The target is small ribosomal subunit protein bS6 from Petrotogaceae.

Target sequence: MGKRYYETMFVIRTDIPEEERNALAEKVRGWIEGQLEGEVEEFTRWGVRKLAYRTQKGKFTEGDYTYIIYKADPEKVNQLDDLFKVNQEIFRFQTIRREDLEKKVRKTQKESKIKVEEPETSEEI

Starting binder: NEEFREFKEEAKREFEEGKISKKEFKKAVITFAFFGVYSEEELKELAEFESEIIGENYEEVLKMFEEFKSGNGGARAFMKYYEKVEQQ

Predicted complex (target, then binder):
């Protein structure tokens, strides 16, 4: 199965120091490159923003936002969800498939035509 | 979906009681649309909710939410609209 383009946005608690948040964001990149065997194409630290919404169970008032654009096998992308779920410092995440980026690859290479029909689930932990 | 219902009740209450501003309400709704909504039906309900509470055009709100979930927009669309609200 050919690799597909994905985008993952995740949110880190701000009650840990900035250097630890930076290291955790790099650790997530490492999960994508390592465990998912993914190829990272963009890594963007959007930064600290006040949360515009509060869950009744989560009391976080701000979050440190990062998104990553990468290629990975659709069969491995769910492993990222498992990693997020066991990591309490990351309290929101969402993965979607970036079909626009796949159109560029389709025009220039004989990449697989297999498409993931649905985005990956996002959940609050 | 209980989280969806609870979000709407709390956001409406806080806005109507004056505890959050219109800006804060809009940021809360678009953030929930991005992270907390998983179905097309719920996305439409959330657009109706925002439209009814603060008087925005339903079709424009729904189009914005759909852009959050599309393969052409995603996080970049979310960040764009979030920043637009911040500048209001």

All structures and binding effects described here are computed, not measured.

The first variant carries the binder substitutions E24→D and T31→N, and it scores far above the starting binder. The shorter D24 forms a salt bridge with target K50, while position 31 trades contact with target Y53 for a hydrogen bond to target Y65. Either polar link could explain the gain. This variant becomes the template, the best design so far, on which further substitutions are made.

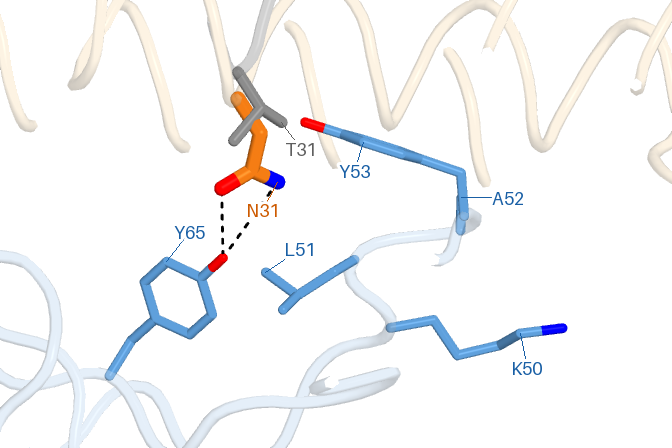
T31→N, with the old side chain gray, the new one orange, and target residues including Y53 and Y65 blue. Each close-up shows one of several predicted models, with close polar atoms joined by dashes; the text goes by what most predictions agree on, which may be fewer bonds.

With N31→A and G73→S, computed binding goes down sharply. Alanine touches target Y53 but cannot hydrogen-bond to Y65. Near S73, binder G71 loses its backbone hydrogen bonds to target E99 and D100, so both sites may contribute.

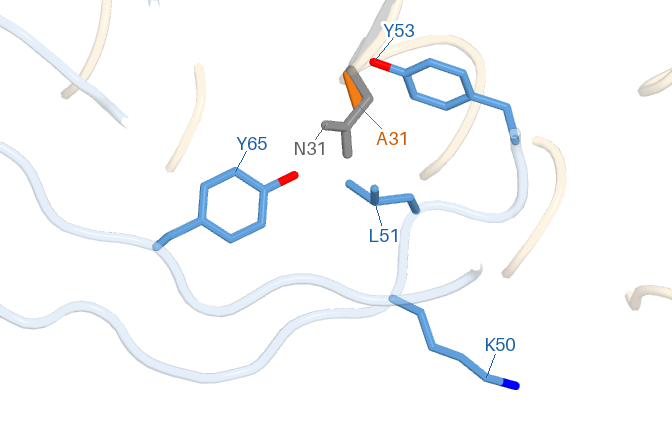
N31→A beside target Y53 and Y65.

F7→I with F35→Q underperforms badly in silico. In the template, F7 rests against target Y53 and F35 sits among target M9, V11, Y65, R92, F93 and Q94. The variant cannot be placed reliably on the target, so blaming lost aromatic packing is only an inference.

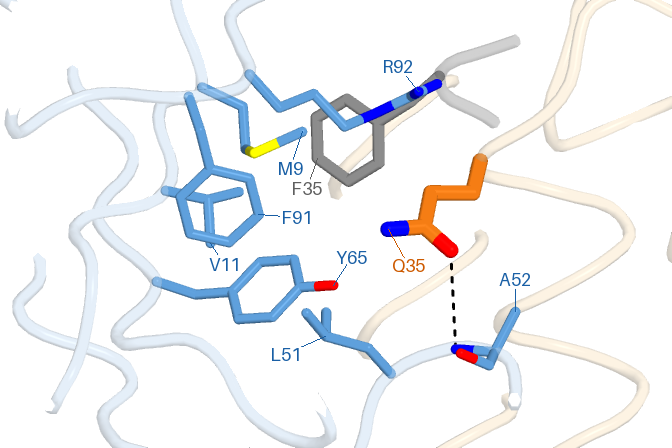
F35→Q with target M9, V11, Y65 and R92.

With K27→I and G36→M, predicted affinity increases. In binder helix 2, K27 only grazes the target, whereas I27 lies against target K50, L51 and A52. M36 adds a contact with target R92. Extra nonpolar packing plausibly helps, and both substitutions enter the template.

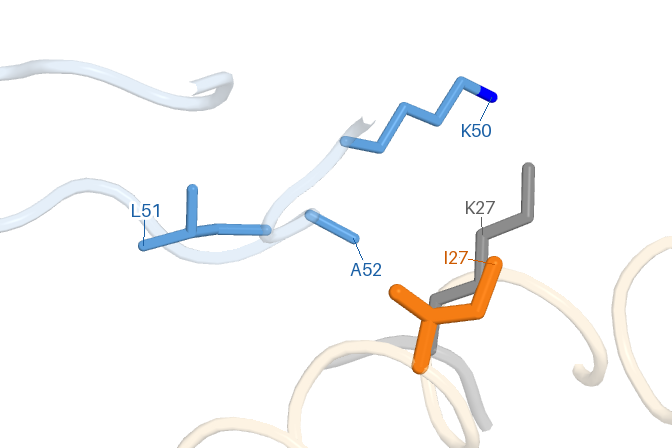
K27→I beside target K50, L51 and A52.

The variant with Y38→N and A75→V is expected to be a stronger binder. N38 hydrogen-bonds to target Q94, which the tyrosine hardly reaches. In helix 5, V75 keeps alanine's contacts with target E7 and Y67 and extends to the hydrophobic M9. Both are carried forward, although their separate effects are unknown.

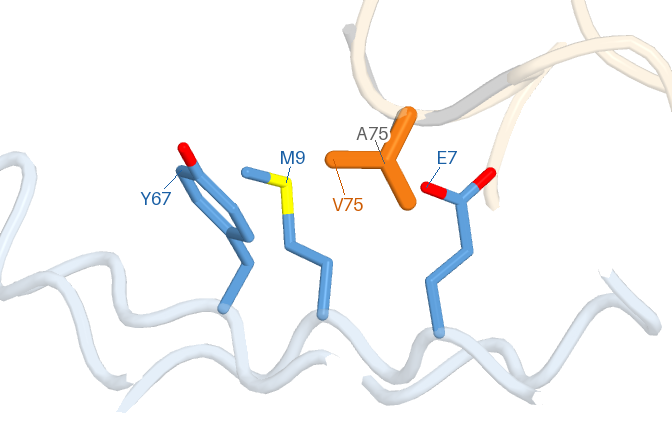
A75→V beside target E7, M9 and Y67.

F32→I and G71→R leave computed binding about level. I32 gives up the ring's contact with target Y53. R71 retains the loop's backbone bonds and adds a salt bridge to target E99. The effects may cancel or both be small, and the template is unchanged.

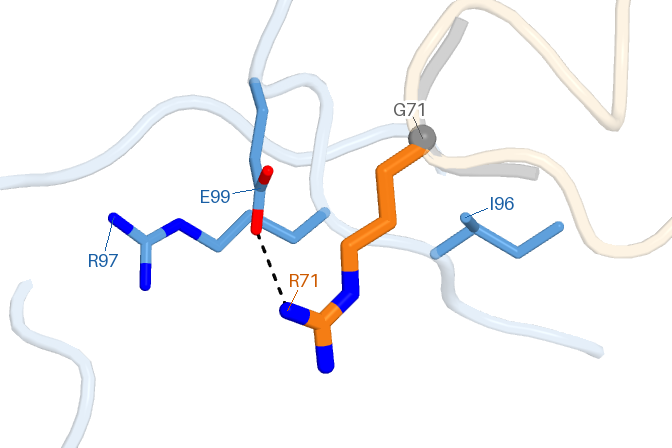
G71→R near target I96, R97 and E99.

N31→T with M79→I scores about the same as the template and is not adopted. T31 hydrogen-bonds to the backbone of target L51 in place of Y65, and I79 touches target M9, W46 and Y67 just as methionine does. Each seems to offer comparable chemistry.

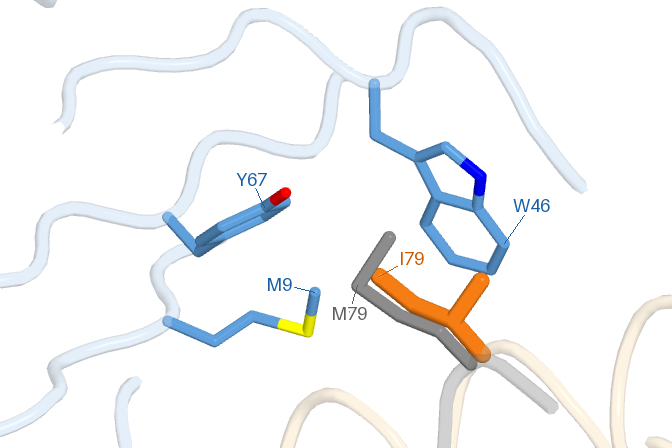
M79→I against target M9, W46 and Y67.

After N31→M and G73→W, predicted affinity decreases steeply. M31 reaches target W46, R49 and Y65 but sacrifices the hydrogen bond. W73 finds no stable partner, and binder G71 loses its backbone bonds to target E99 and D100. Added bulk appears not to compensate for these polar links.

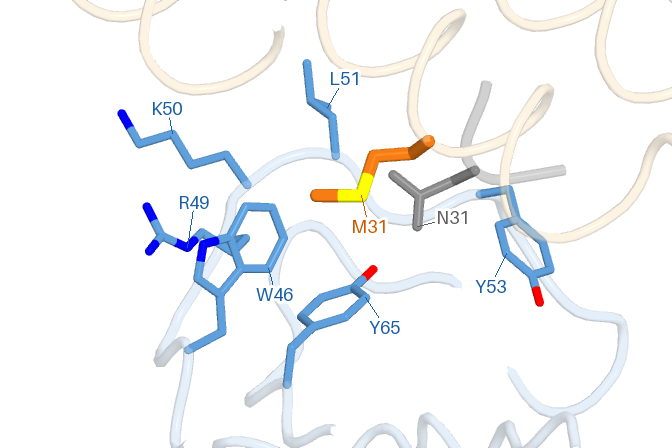
N31→M among target W46, R49, L51 and Y65.

F32→V plus G73→R scores below the template. V32 still meets target Y53, but R73 makes no lasting contact, and backbone bonds from binder G71 to target D100 and binder G74 to target E7 disappear. The loop may need glycine's flexibility at 73 to position its neighbours.

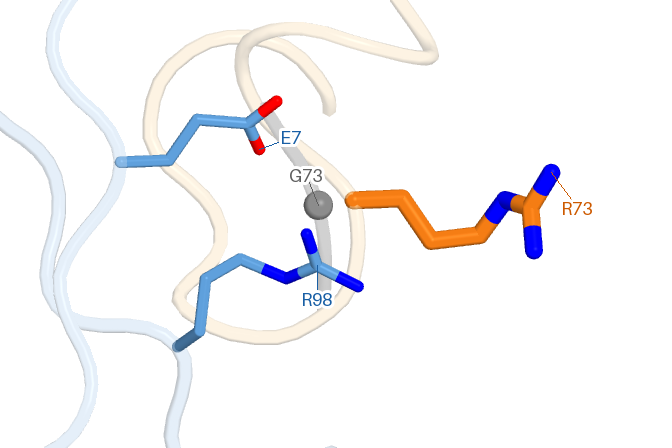
G73→R near target E7 and R98.

Combining F34→R and N72→R gives a weaker predicted binder. R34 forms a salt bridge with target E7 but abandons the phenylalanine's contacts with target M9, Q94 and I96. Position 72 stays peripheral, though the loop's backbone pairing with target E99 and D100 is lost. A charge pair seems a poor exchange for that packing.

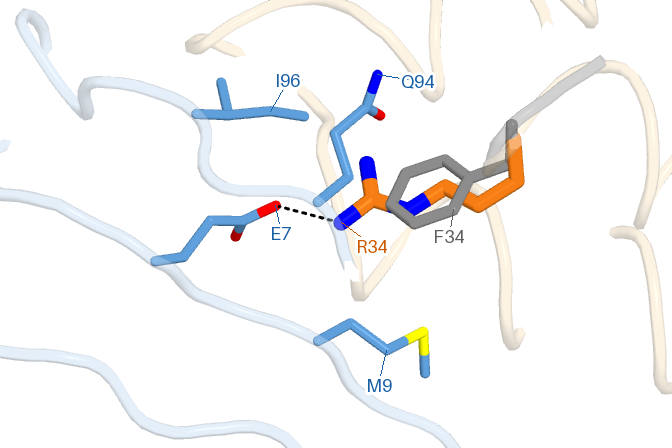
F34→R among target E7, M9, Q94 and I96.

M36→G and N72→K make no appreciable difference in silico, so the template stands. G36 drops the contact with target R92, and K72, like asparagine, only brushes target R98 and D100. Methionine thus looks dispensable, suggesting that binder I27 supplies most of their earlier joint gain.

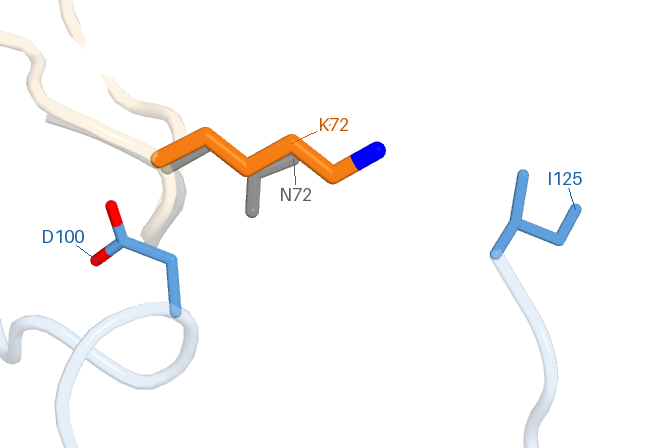
N72→K near target D100 and I125.

When E3→H accompanies F78→I, computed binding goes down. H3 loses the salt bridge to target R92. Whereas F78 spans target M9, W46 and Y65, isoleucine reaches only M9. Losing contact with the two aromatic residues is a likely cost, but this variant cannot separate it from the lost charge.

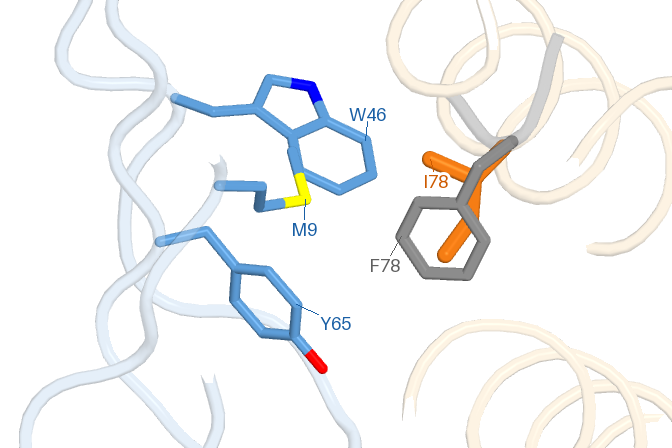
F78→I beside target M9, W46 and Y65.

The E6→Y, F35→I variant underperforms the template in silico. Y6 replaces a hydrogen bond to target Q56 with one to the target R54 backbone and leans on target T55 and Q56. I35, however, retains only target R92 from the ring's broad footprint, a loss that probably outweighs those additions.

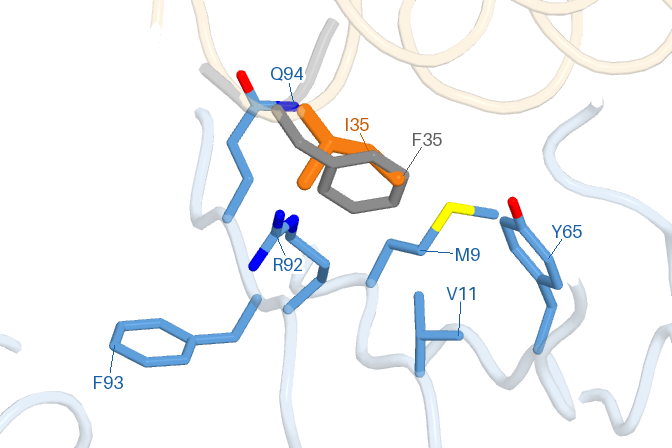
F35→I with target M9, V11, Y65 and R92.

With F34→M and N38→K, predicted affinity holds roughly steady, and neither substitution is kept. M34 still lies against target M9 and Q94, though it loses target I96 and the backbone hydrogen bond to Q94. K38 also lets go of target Q94, but binder K69 now hydrogen-bonds to it and may compensate. Methionine seems to preserve enough of the nonpolar packing at 34.

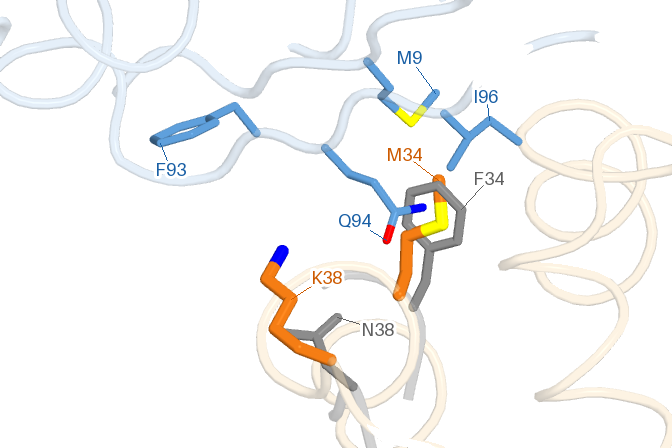
F34→M and N38→K near target M9, F93, Q94 and I96.

I27→E with F35→L scores far below the template. E27 keeps just a glancing contact with target A52, letting go of K50 and L51. Leucine at 35, like isoleucine, reaches only target R92, suggesting that hydrophobicity without the ring's size and shape is insufficient. Both losses may contribute to the drop.

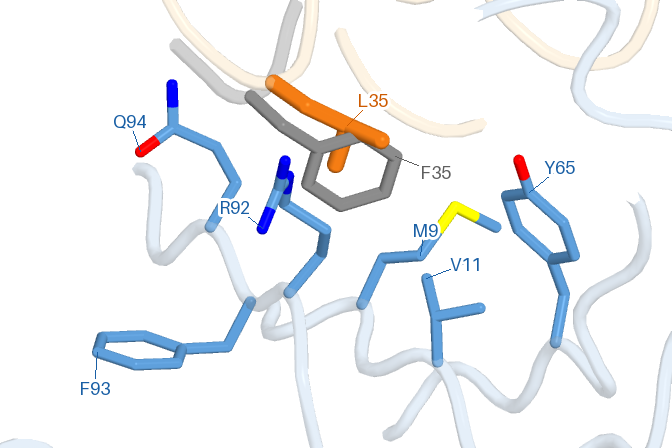
F35→L with target M9, V11, Y65 and R92.

The variant carrying N72→Y and M79→K is expected to be a weaker binder. Y72 gains contacts with target D100 and K103, including a hydrogen bond to the latter. K79 stays against target W46 and Y67 and hydrogen-bonds to Y67, but it loses target M9, and binder G74 loses its backbone bond to target E7. Placing a charge on this largely nonpolar patch may cost more than the new contacts return.

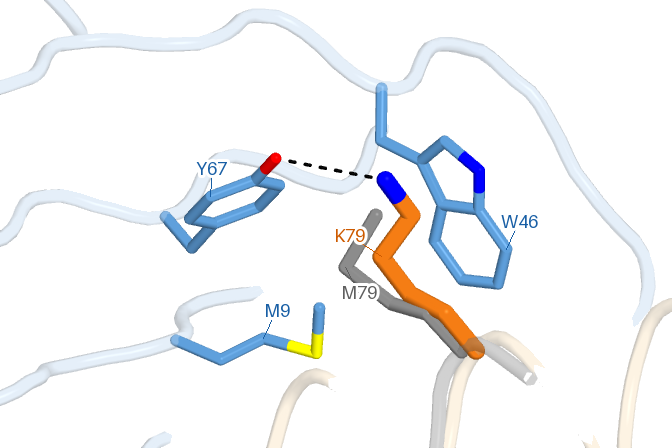
M79→K beside target M9, W46 and Y67.

E3→Q together with E83→V performs on a par with the template in silico and is not carried forward. Q3 gives up the salt bridge to target R92, and V83 only skims target W46, with which the glutamate forms a hydrogen bond. Both polar links therefore look optional, which points to F78→I as the likelier cause of the drop seen alongside E3→H.

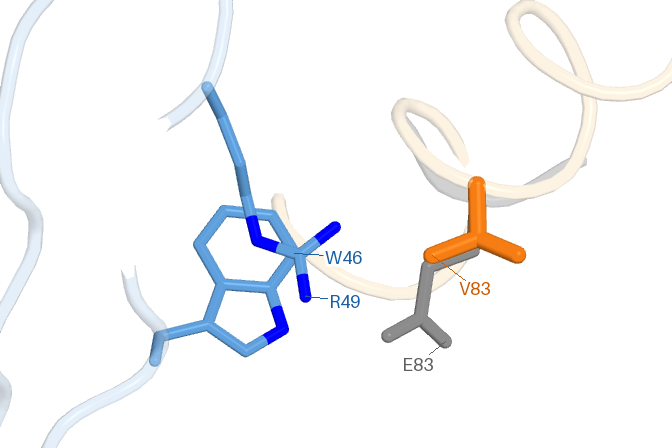
E83→V near target W46 and R49.

For F32→V with F35→R, computed binding goes down by a wide margin. V32 no longer holds onto target Y53. R35 keeps only target M9 and R92, and it brings its positive charge close to that of R92. The binder shifts on the target, and binder I27 and F34 lose contacts too. Charge repulsion and the missing ring are plausible causes.

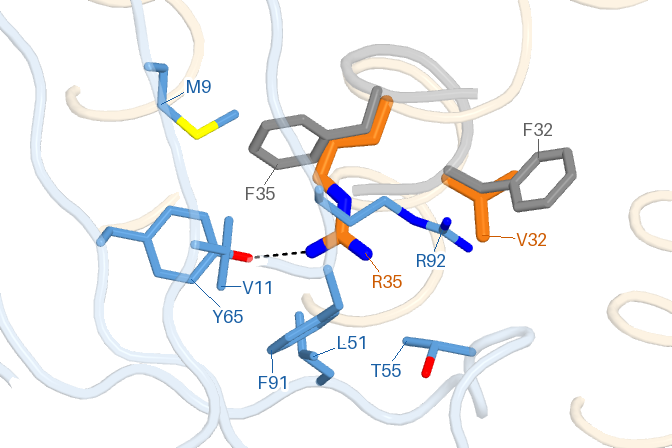
F35→R and F32→V with target M9, V11, Y65 and R92.

The best design overall is the template carrying E24→D, K27→I, T31→N, G36→M, Y38→N and A75→V. It scores far above the starting binder, and its interface is predicted with confidence.

Final binder: NEEFREFKEEAKREFEEGKISKKDFKIAVINFAFFMVNSEEELKELAEFESEIIGENYEEVLKMFEEFKSGNGGVRAFMKYYEKVEQQ

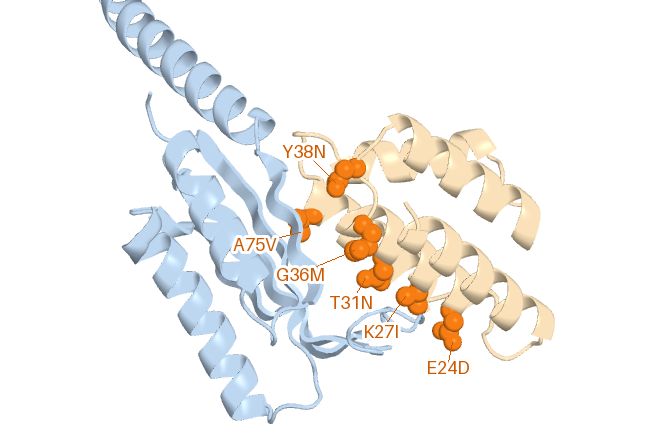
The whole final complex, with the target pale blue, the binder pale orange and the side chains that differ from the start as orange spheres.

The predictions favor a binder whose helices 2 and 5 cover the target's strand surface around M9, W46, Y65 and Y67 with nonpolar side chains. Phenylalanine at binder position 35 has the most support, since every variant that replaces it scores lower, although always alongside a second substitution. An aromatic ring also appears to suit 78. Position 34 seems to accept phenylalanine or methionine, and 79 methionine or isoleucine. Valine fits at 75, and isoleucine at 27 covers target K50 to A52.

Around that core, the models prefer a small hydrogen-bonding residue at binder position 31, either asparagine or threonine, along with aspartate at 24 facing target K50 and a hydrogen-bond partner for target Q94. Glycine at 73 appears to let the binder's loop pair its backbone with target E99 and D100. Binder positions 3, 36 and 83 look more forgiving. The predictions argue against positive charges at 34, 35 or 79, aliphatic replacements for the rings at 35 and 78, nonpolar residues at 31, and adding a side chain at 73.